Client: My target is a bacterial HIT domain-containing protein: MKIVYAPWRMDYLAKDKSKDECVFCDDSACYEDKYVLFKGRYSYVKLNTFPYNCGHLLVIPSTHTKELNGLSIETGVEIMQLLSISCDILKKVYHCDAINVGLNIGKAAGAGIERHLHFHIIPRWEGDVSFYTVCSELRVVSEILDDTYNKLIGDFKKIEL

My starting design is a 63-residue minibinder: NDDDDRALMIDVKRLPDGDTWRVTLQAARRGDPYIPEHTFDVPDADFRDGLIREGLAFLAAVQ

Where does it sit?

Consultant: Its first strand pairs with the target strand running from Asp97 to Ile105, and its helix lies against the target helix bearing Met80, Ser84 and Lys91. All structures and outcomes here are computed, not measured.

Client: Should I prioritize G55S?

Consultant: No, predicted binding falls sharply. Gly55, in the binder's helix, grazes the target's Met80, and with serine no reliable pose emerges. There may be too little room for a side chain.

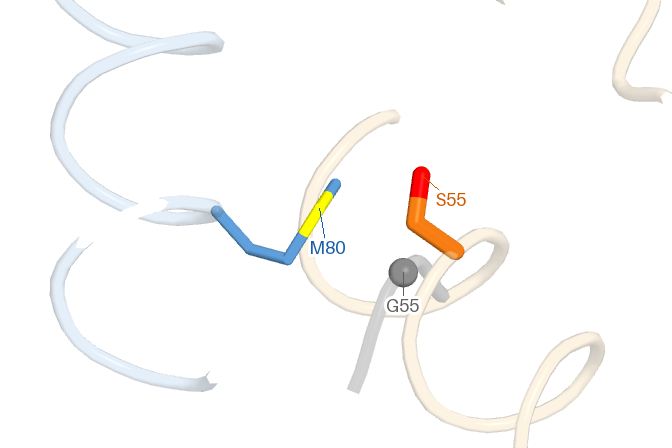
G55S beside Met80, with the old side chain gray, the new one orange and target residues blue. Throughout, dashed lines are the polar contacts of just the one model drawn; the text goes by what most predictions agree on, which may be fewer bonds.

Client: How do R6Q and G55V together alter recognition?

Consultant: Predicted recognition worsens greatly, with no convincing placement. The parent's Arg6, on the first strand, only brushes the target's Leu68 and Leu103. Crowding at binder position 55 would fit both candidates, but this pair doesn't isolate it.

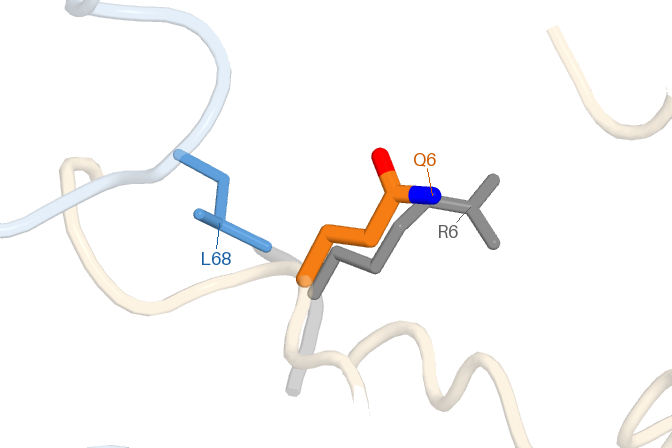
R6Q near the target's Leu68, overlaid on the parent's pose.

Client: Is L8I bad news for binding?

Consultant: It is predicted to be neither good nor bad, so the parent stays. This strand residue keeps its backbone hydrogen bond to the target's Leu103 and trades packing against Phe119 for Leu68 and Leu103. Either hydrophobic shape seems to serve.

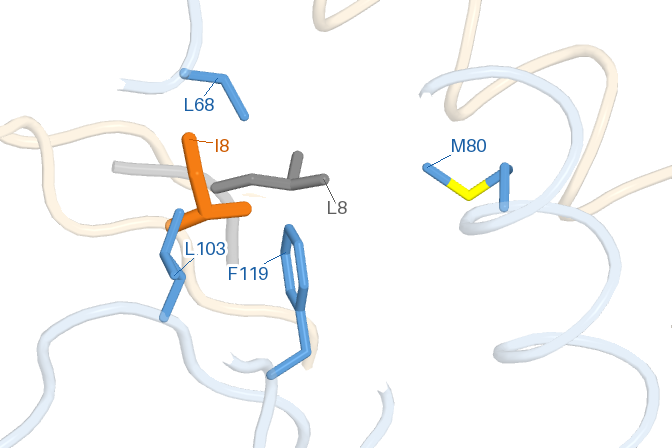
L8I among the target's Leu68, Met80, Leu103 and Phe119.

Client: Would R29K count as affinity-maturing?

Consultant: No, predicted affinity stays about flat, and the mutation is dropped. Neither side chain at this second-strand position steadily touches the target, and the charge is conserved.

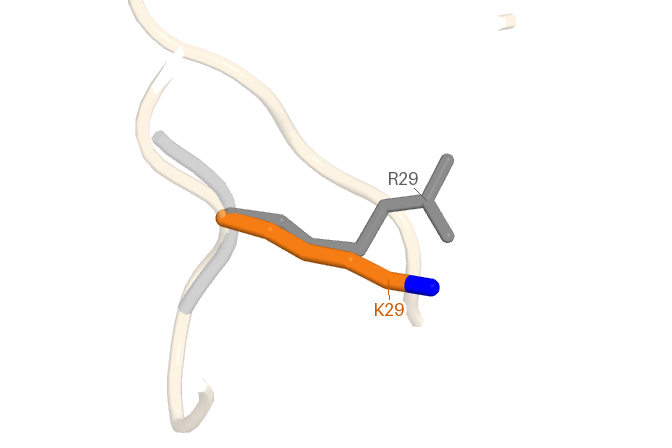
R29K, with no target residue close enough to draw.

Client: Should I prioritize I52V with L56W?

Consultant: No, modelled binding drops steeply, and the pose becomes uncertain. In the parent's helix, Ile52 rests on the target's Gln81 and Ser84, and Leu56 on Val77 and Met80. Tryptophan may be too bulky between the helices, though both mutations come together.

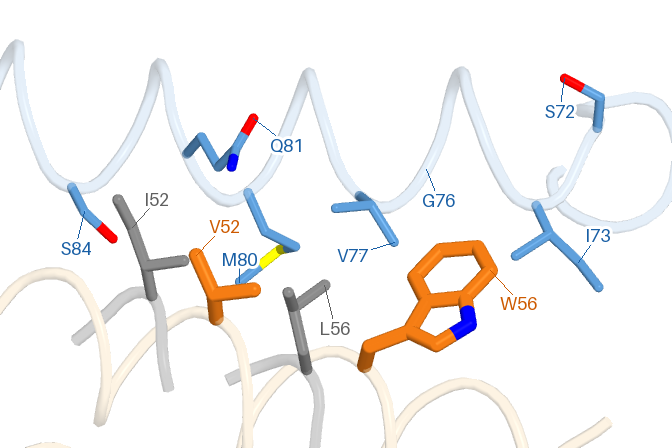
I52V and L56W facing the target's Val77, Met80, Gln81 and Ser84.

Client: What do V12M and F47H do to recognition?

Consultant: It is predicted to be far worse, with no dependable pose. The binder's Val12 packs against the target's Ile99 from the strand, while Phe47 covers Cys87, Asp88 and Lys91 from the helix. A longer chain and a more polar ring could each disturb that fit.

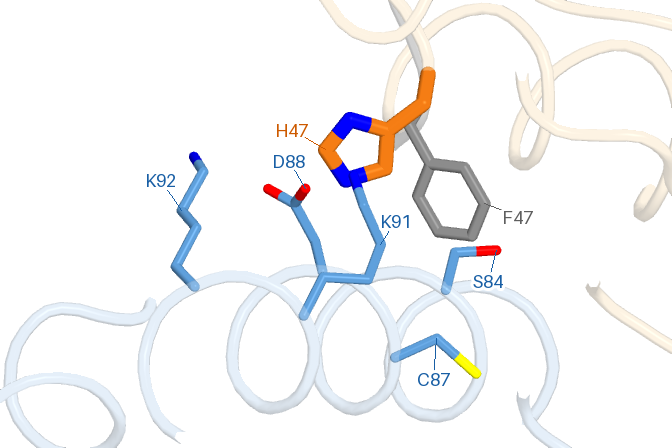
F47H overlaid on the parent's pose, near the target's Cys87, Asp88 and Lys91.

Client: Is L8K bad news?

Consultant: Yes, very bad for predicted binding. The binder's Leu8 lies against the target's Phe119, whereas the lysine candidate finds no trustworthy pose. Since isoleucine is tolerated, the likely problem is a charge in hydrophobic surroundings.

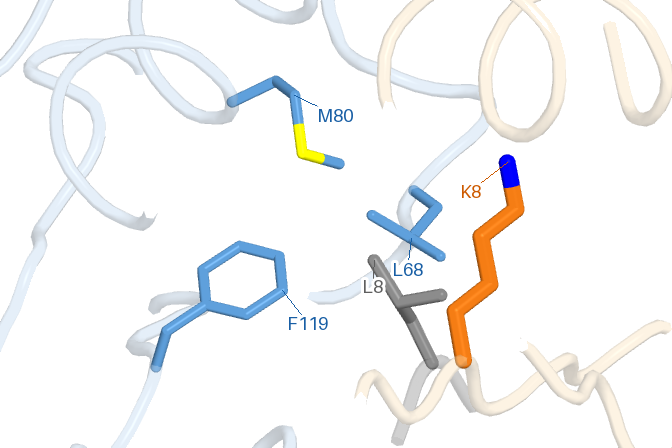
L8K overlaid on the parent's pose, near the target's Leu68, Met80 and Phe119.

Client: Does V12I mature affinity?

Consultant: Yes, predicted affinity rises greatly, and this candidate becomes the parent. The binder's Ile12 keeps the backbone hydrogen bond and packing with the target's Ile99, and also reaches Cys87. Its extra carbon probably fills spare space while preserving the beta-branching that suits a strand.

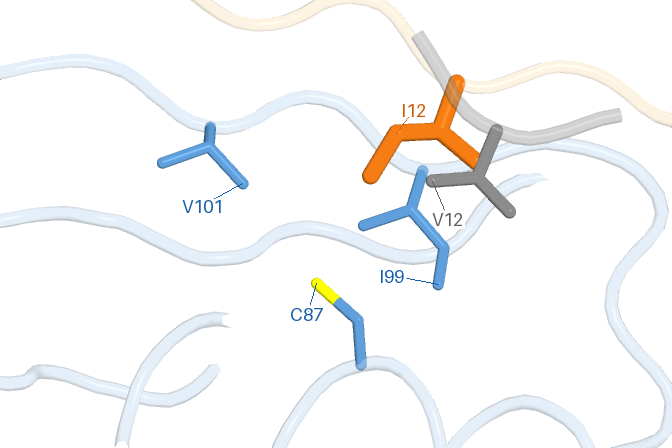
V12I beside the target's Cys87, Ile99 and Val101.

Client: Should I prioritize G50A with I52V?

Consultant: Yes, predicted binding rises, and both helix mutations carry forward. Binder position 50 has no steady target contact before or after, while Val52 keeps the target's Gln81 but gives up Ser84. The pose shifts: the binder's Arg6 gains a backbone hydrogen bond to Ile105, Arg48 meets Ser84 and Leu51 meets Met80, while Leu8 leaves Phe119. Alanine may steady the helix, but neither mutation can take sole credit.

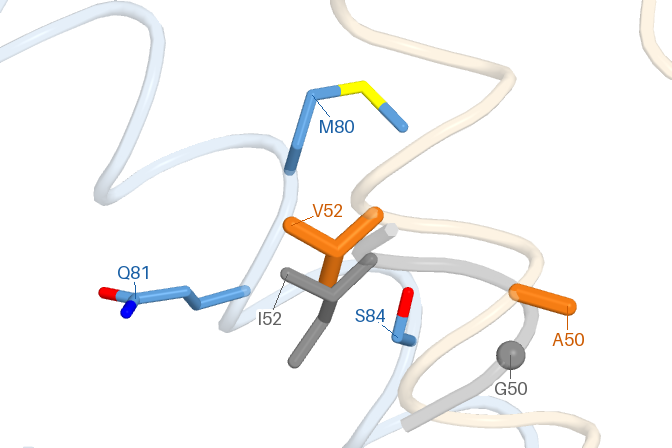
I52V and G50A, with the target's Met80, Gln81 and Ser84.

Client: How do D3E and V52I alter recognition?

Consultant: Modelled recognition is essentially unchanged, so neither is kept. The binder's loop position 3 makes no lasting contact either way, and Ile52 regains the target's Ser84 alongside Gln81. This suggests that position 52 accepts either branched residue.

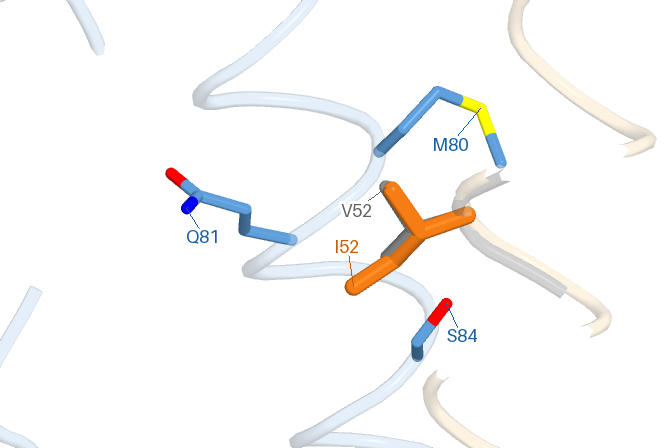
V52I near the target's Met80, Gln81 and Ser84.

Client: Is K13R bad news?

Consultant: It is neutral for predicted binding, and the parent stands. On the binder's strand, Lys13 skims the target's Asp97 and Ala98. Arginine settles against Ala98 but forms no salt bridge, and the closer contact apparently adds little.

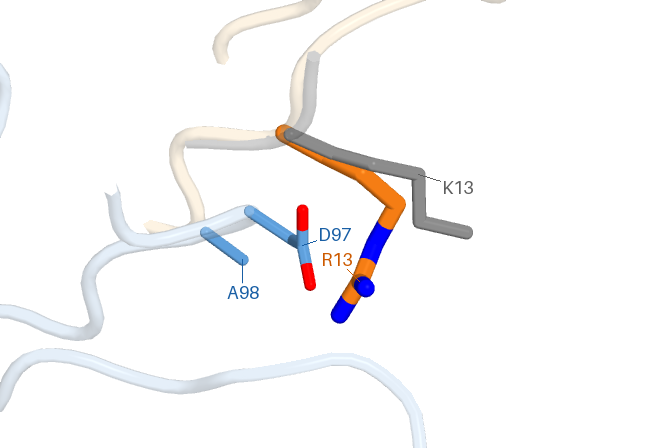
K13R beside the target's Asp97 and Ala98.

Client: Are R6W and D44L affinity-maturing together?

Consultant: No, they severely erode predicted affinity. At binder position 6, tryptophan keeps the backbone hydrogen bond to the target's Ile105, but loses arginine's packing there and its salt bridge with Glu67. In the binder's helix, Leu44 removes a like-charge pairing with the target's Asp88 but also the salt bridge with Lys91. Either lost bridge could contribute.

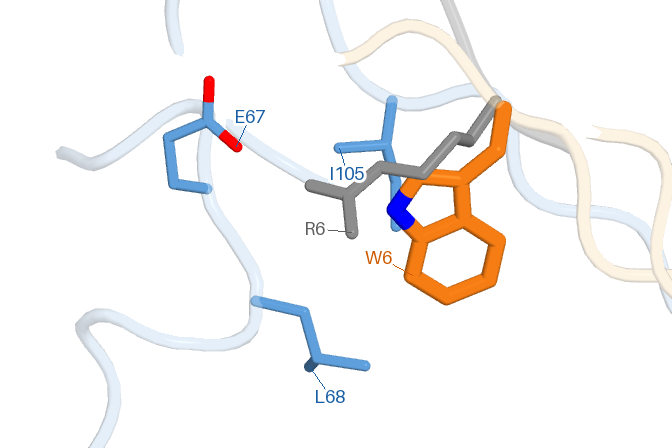
R6W near the target's Glu67, Leu68 and Ile105.

Client: Should I prioritize M9F with F47L?

Consultant: No, computed binding falls a long way. On the binder's strand, Met9 only brushes the target's Trp8 and Val101, whereas Phe9 presses against Ile3, Tyr5, Ala6 and Trp8. However, Leu47 merely grazes Ser84 and Cys87, where Phe47 covers Cys87 and Lys91. The binder also loses packing from Ile12 to Ile99, and from Leu51 and Leu56 to Met80. The new contacts may come at the expense of the central fit, with either mutation responsible.

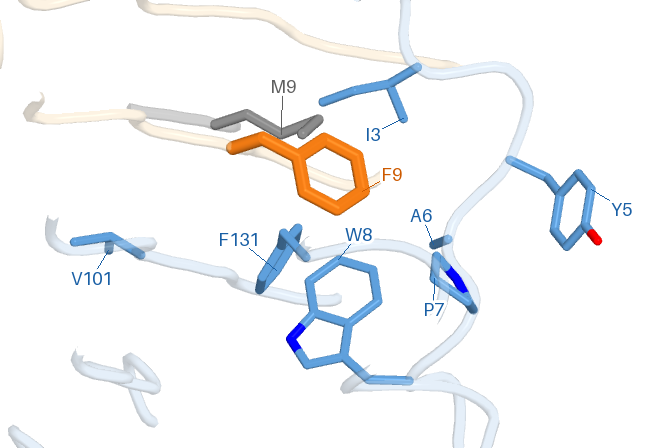
M9F near the target's Ile3, Tyr5, Ala6 and Trp8.

Client: How does R48S alter recognition?

Consultant: Predicted recognition hardly changes, and the parent stays. Arg48, in the binder's helix, lies on the target's Ser84 and Ile85 and forms a salt bridge with Asp88, while serine scarcely reaches them. That bridge seems dispensable, perhaps because water competes for the charges.

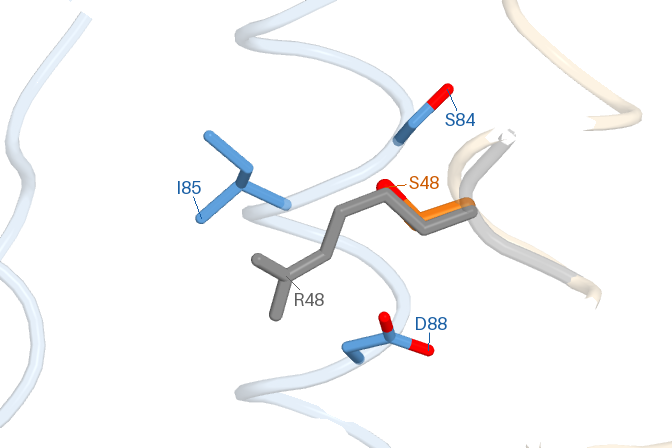
R48S facing the target's Ser84, Ile85 and Asp88.

Client: Is I12L bad news?

Consultant: Yes, predicted binding weakens, so the binder keeps Ile12. Leucine retains the backbone hydrogen bond and packing with the target's Ile99, and helix contacts reshuffle without clearly explaining the loss. Leucine matches isoleucine in size and valine is smaller, so both branching and volume probably matter.

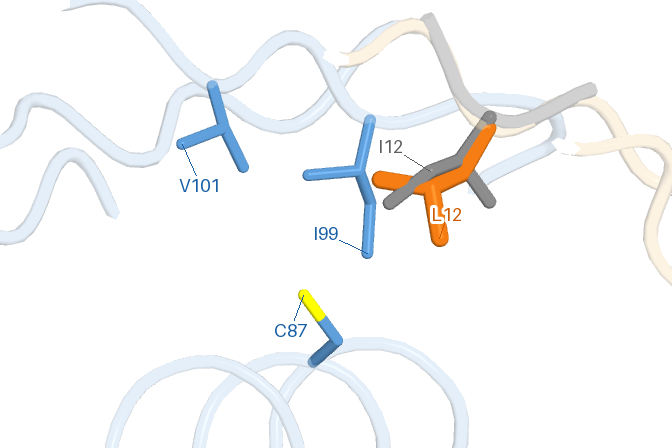
I12L beside the target's Cys87, Ile99 and Val101.

Client: Would A28L count as affinity-maturing?

Consultant: Yes, predicted affinity improves, and the mutation is kept. Ala28, on the binder's second strand, has no steady target contact, but leucine reaches the target's Tyr5. Covering that aromatic side chain plausibly outweighs the lost contact between the binder's Leu51 and the target's Met80.

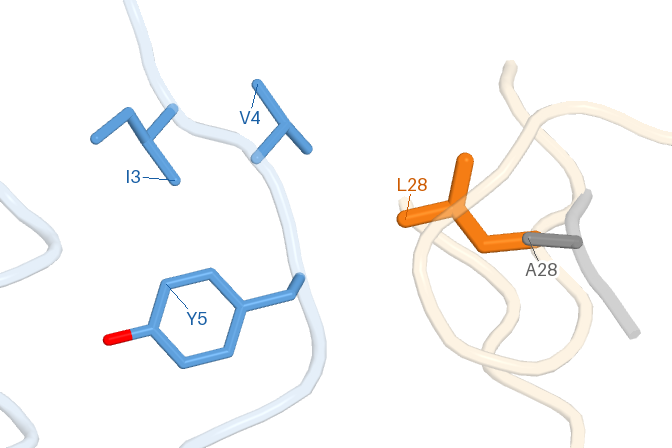
A28L near the target's Ile3, Val4 and Tyr5.

Client: Which design is best overall?

Consultant: The one combining V12I, A28L, G50A and I52V, which has a confidently modelled interface and is predicted to bind far better than the start: NDDDDRALMIDIKRLPDGDTWRVTLQALRRGDPYIPEHTFDVPDADFRDALVREGLAFLAAVQ

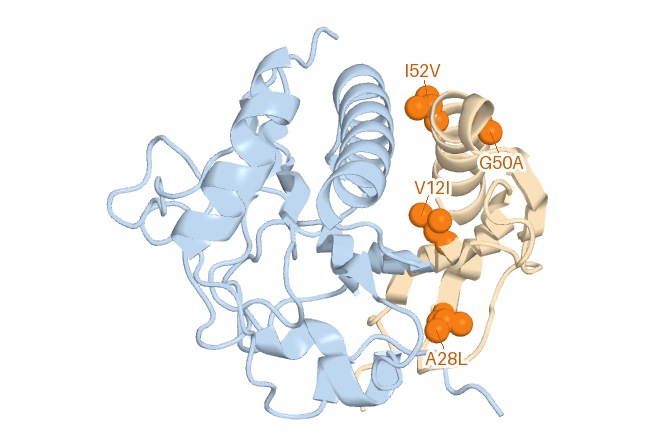
The final complex, with the target pale blue, the binder pale orange and side chains that differ from the start as orange spheres.

Client: What does this target want from a binder?

Consultant: The predictions favor a strand whose positions 6, 8, 10, 12 and 14 form backbone hydrogen bonds along the target's Asp97 to Ile105. They prefer isoleucine at binder position 12, leucine or isoleucine at 8, and leucine at 28 to reach the target's Tyr5.

In the binder's helix, they support keeping Phe47 over the target's Cys87 and Lys91, glycine at 55, and Ala50 with valine or isoleucine at 52. The binder's Leu51, Leu56 and Leu59 complete the hydrophobic face against the target's helix, while Arg48 is replaceable.

They disfavor lysine at binder position 8, leucine at 12 and serine at 55. Valine at 55, tryptophan at 56, replacing Phe47, and replacing Arg6 or Asp44 also look risky, though that evidence comes only from paired mutations.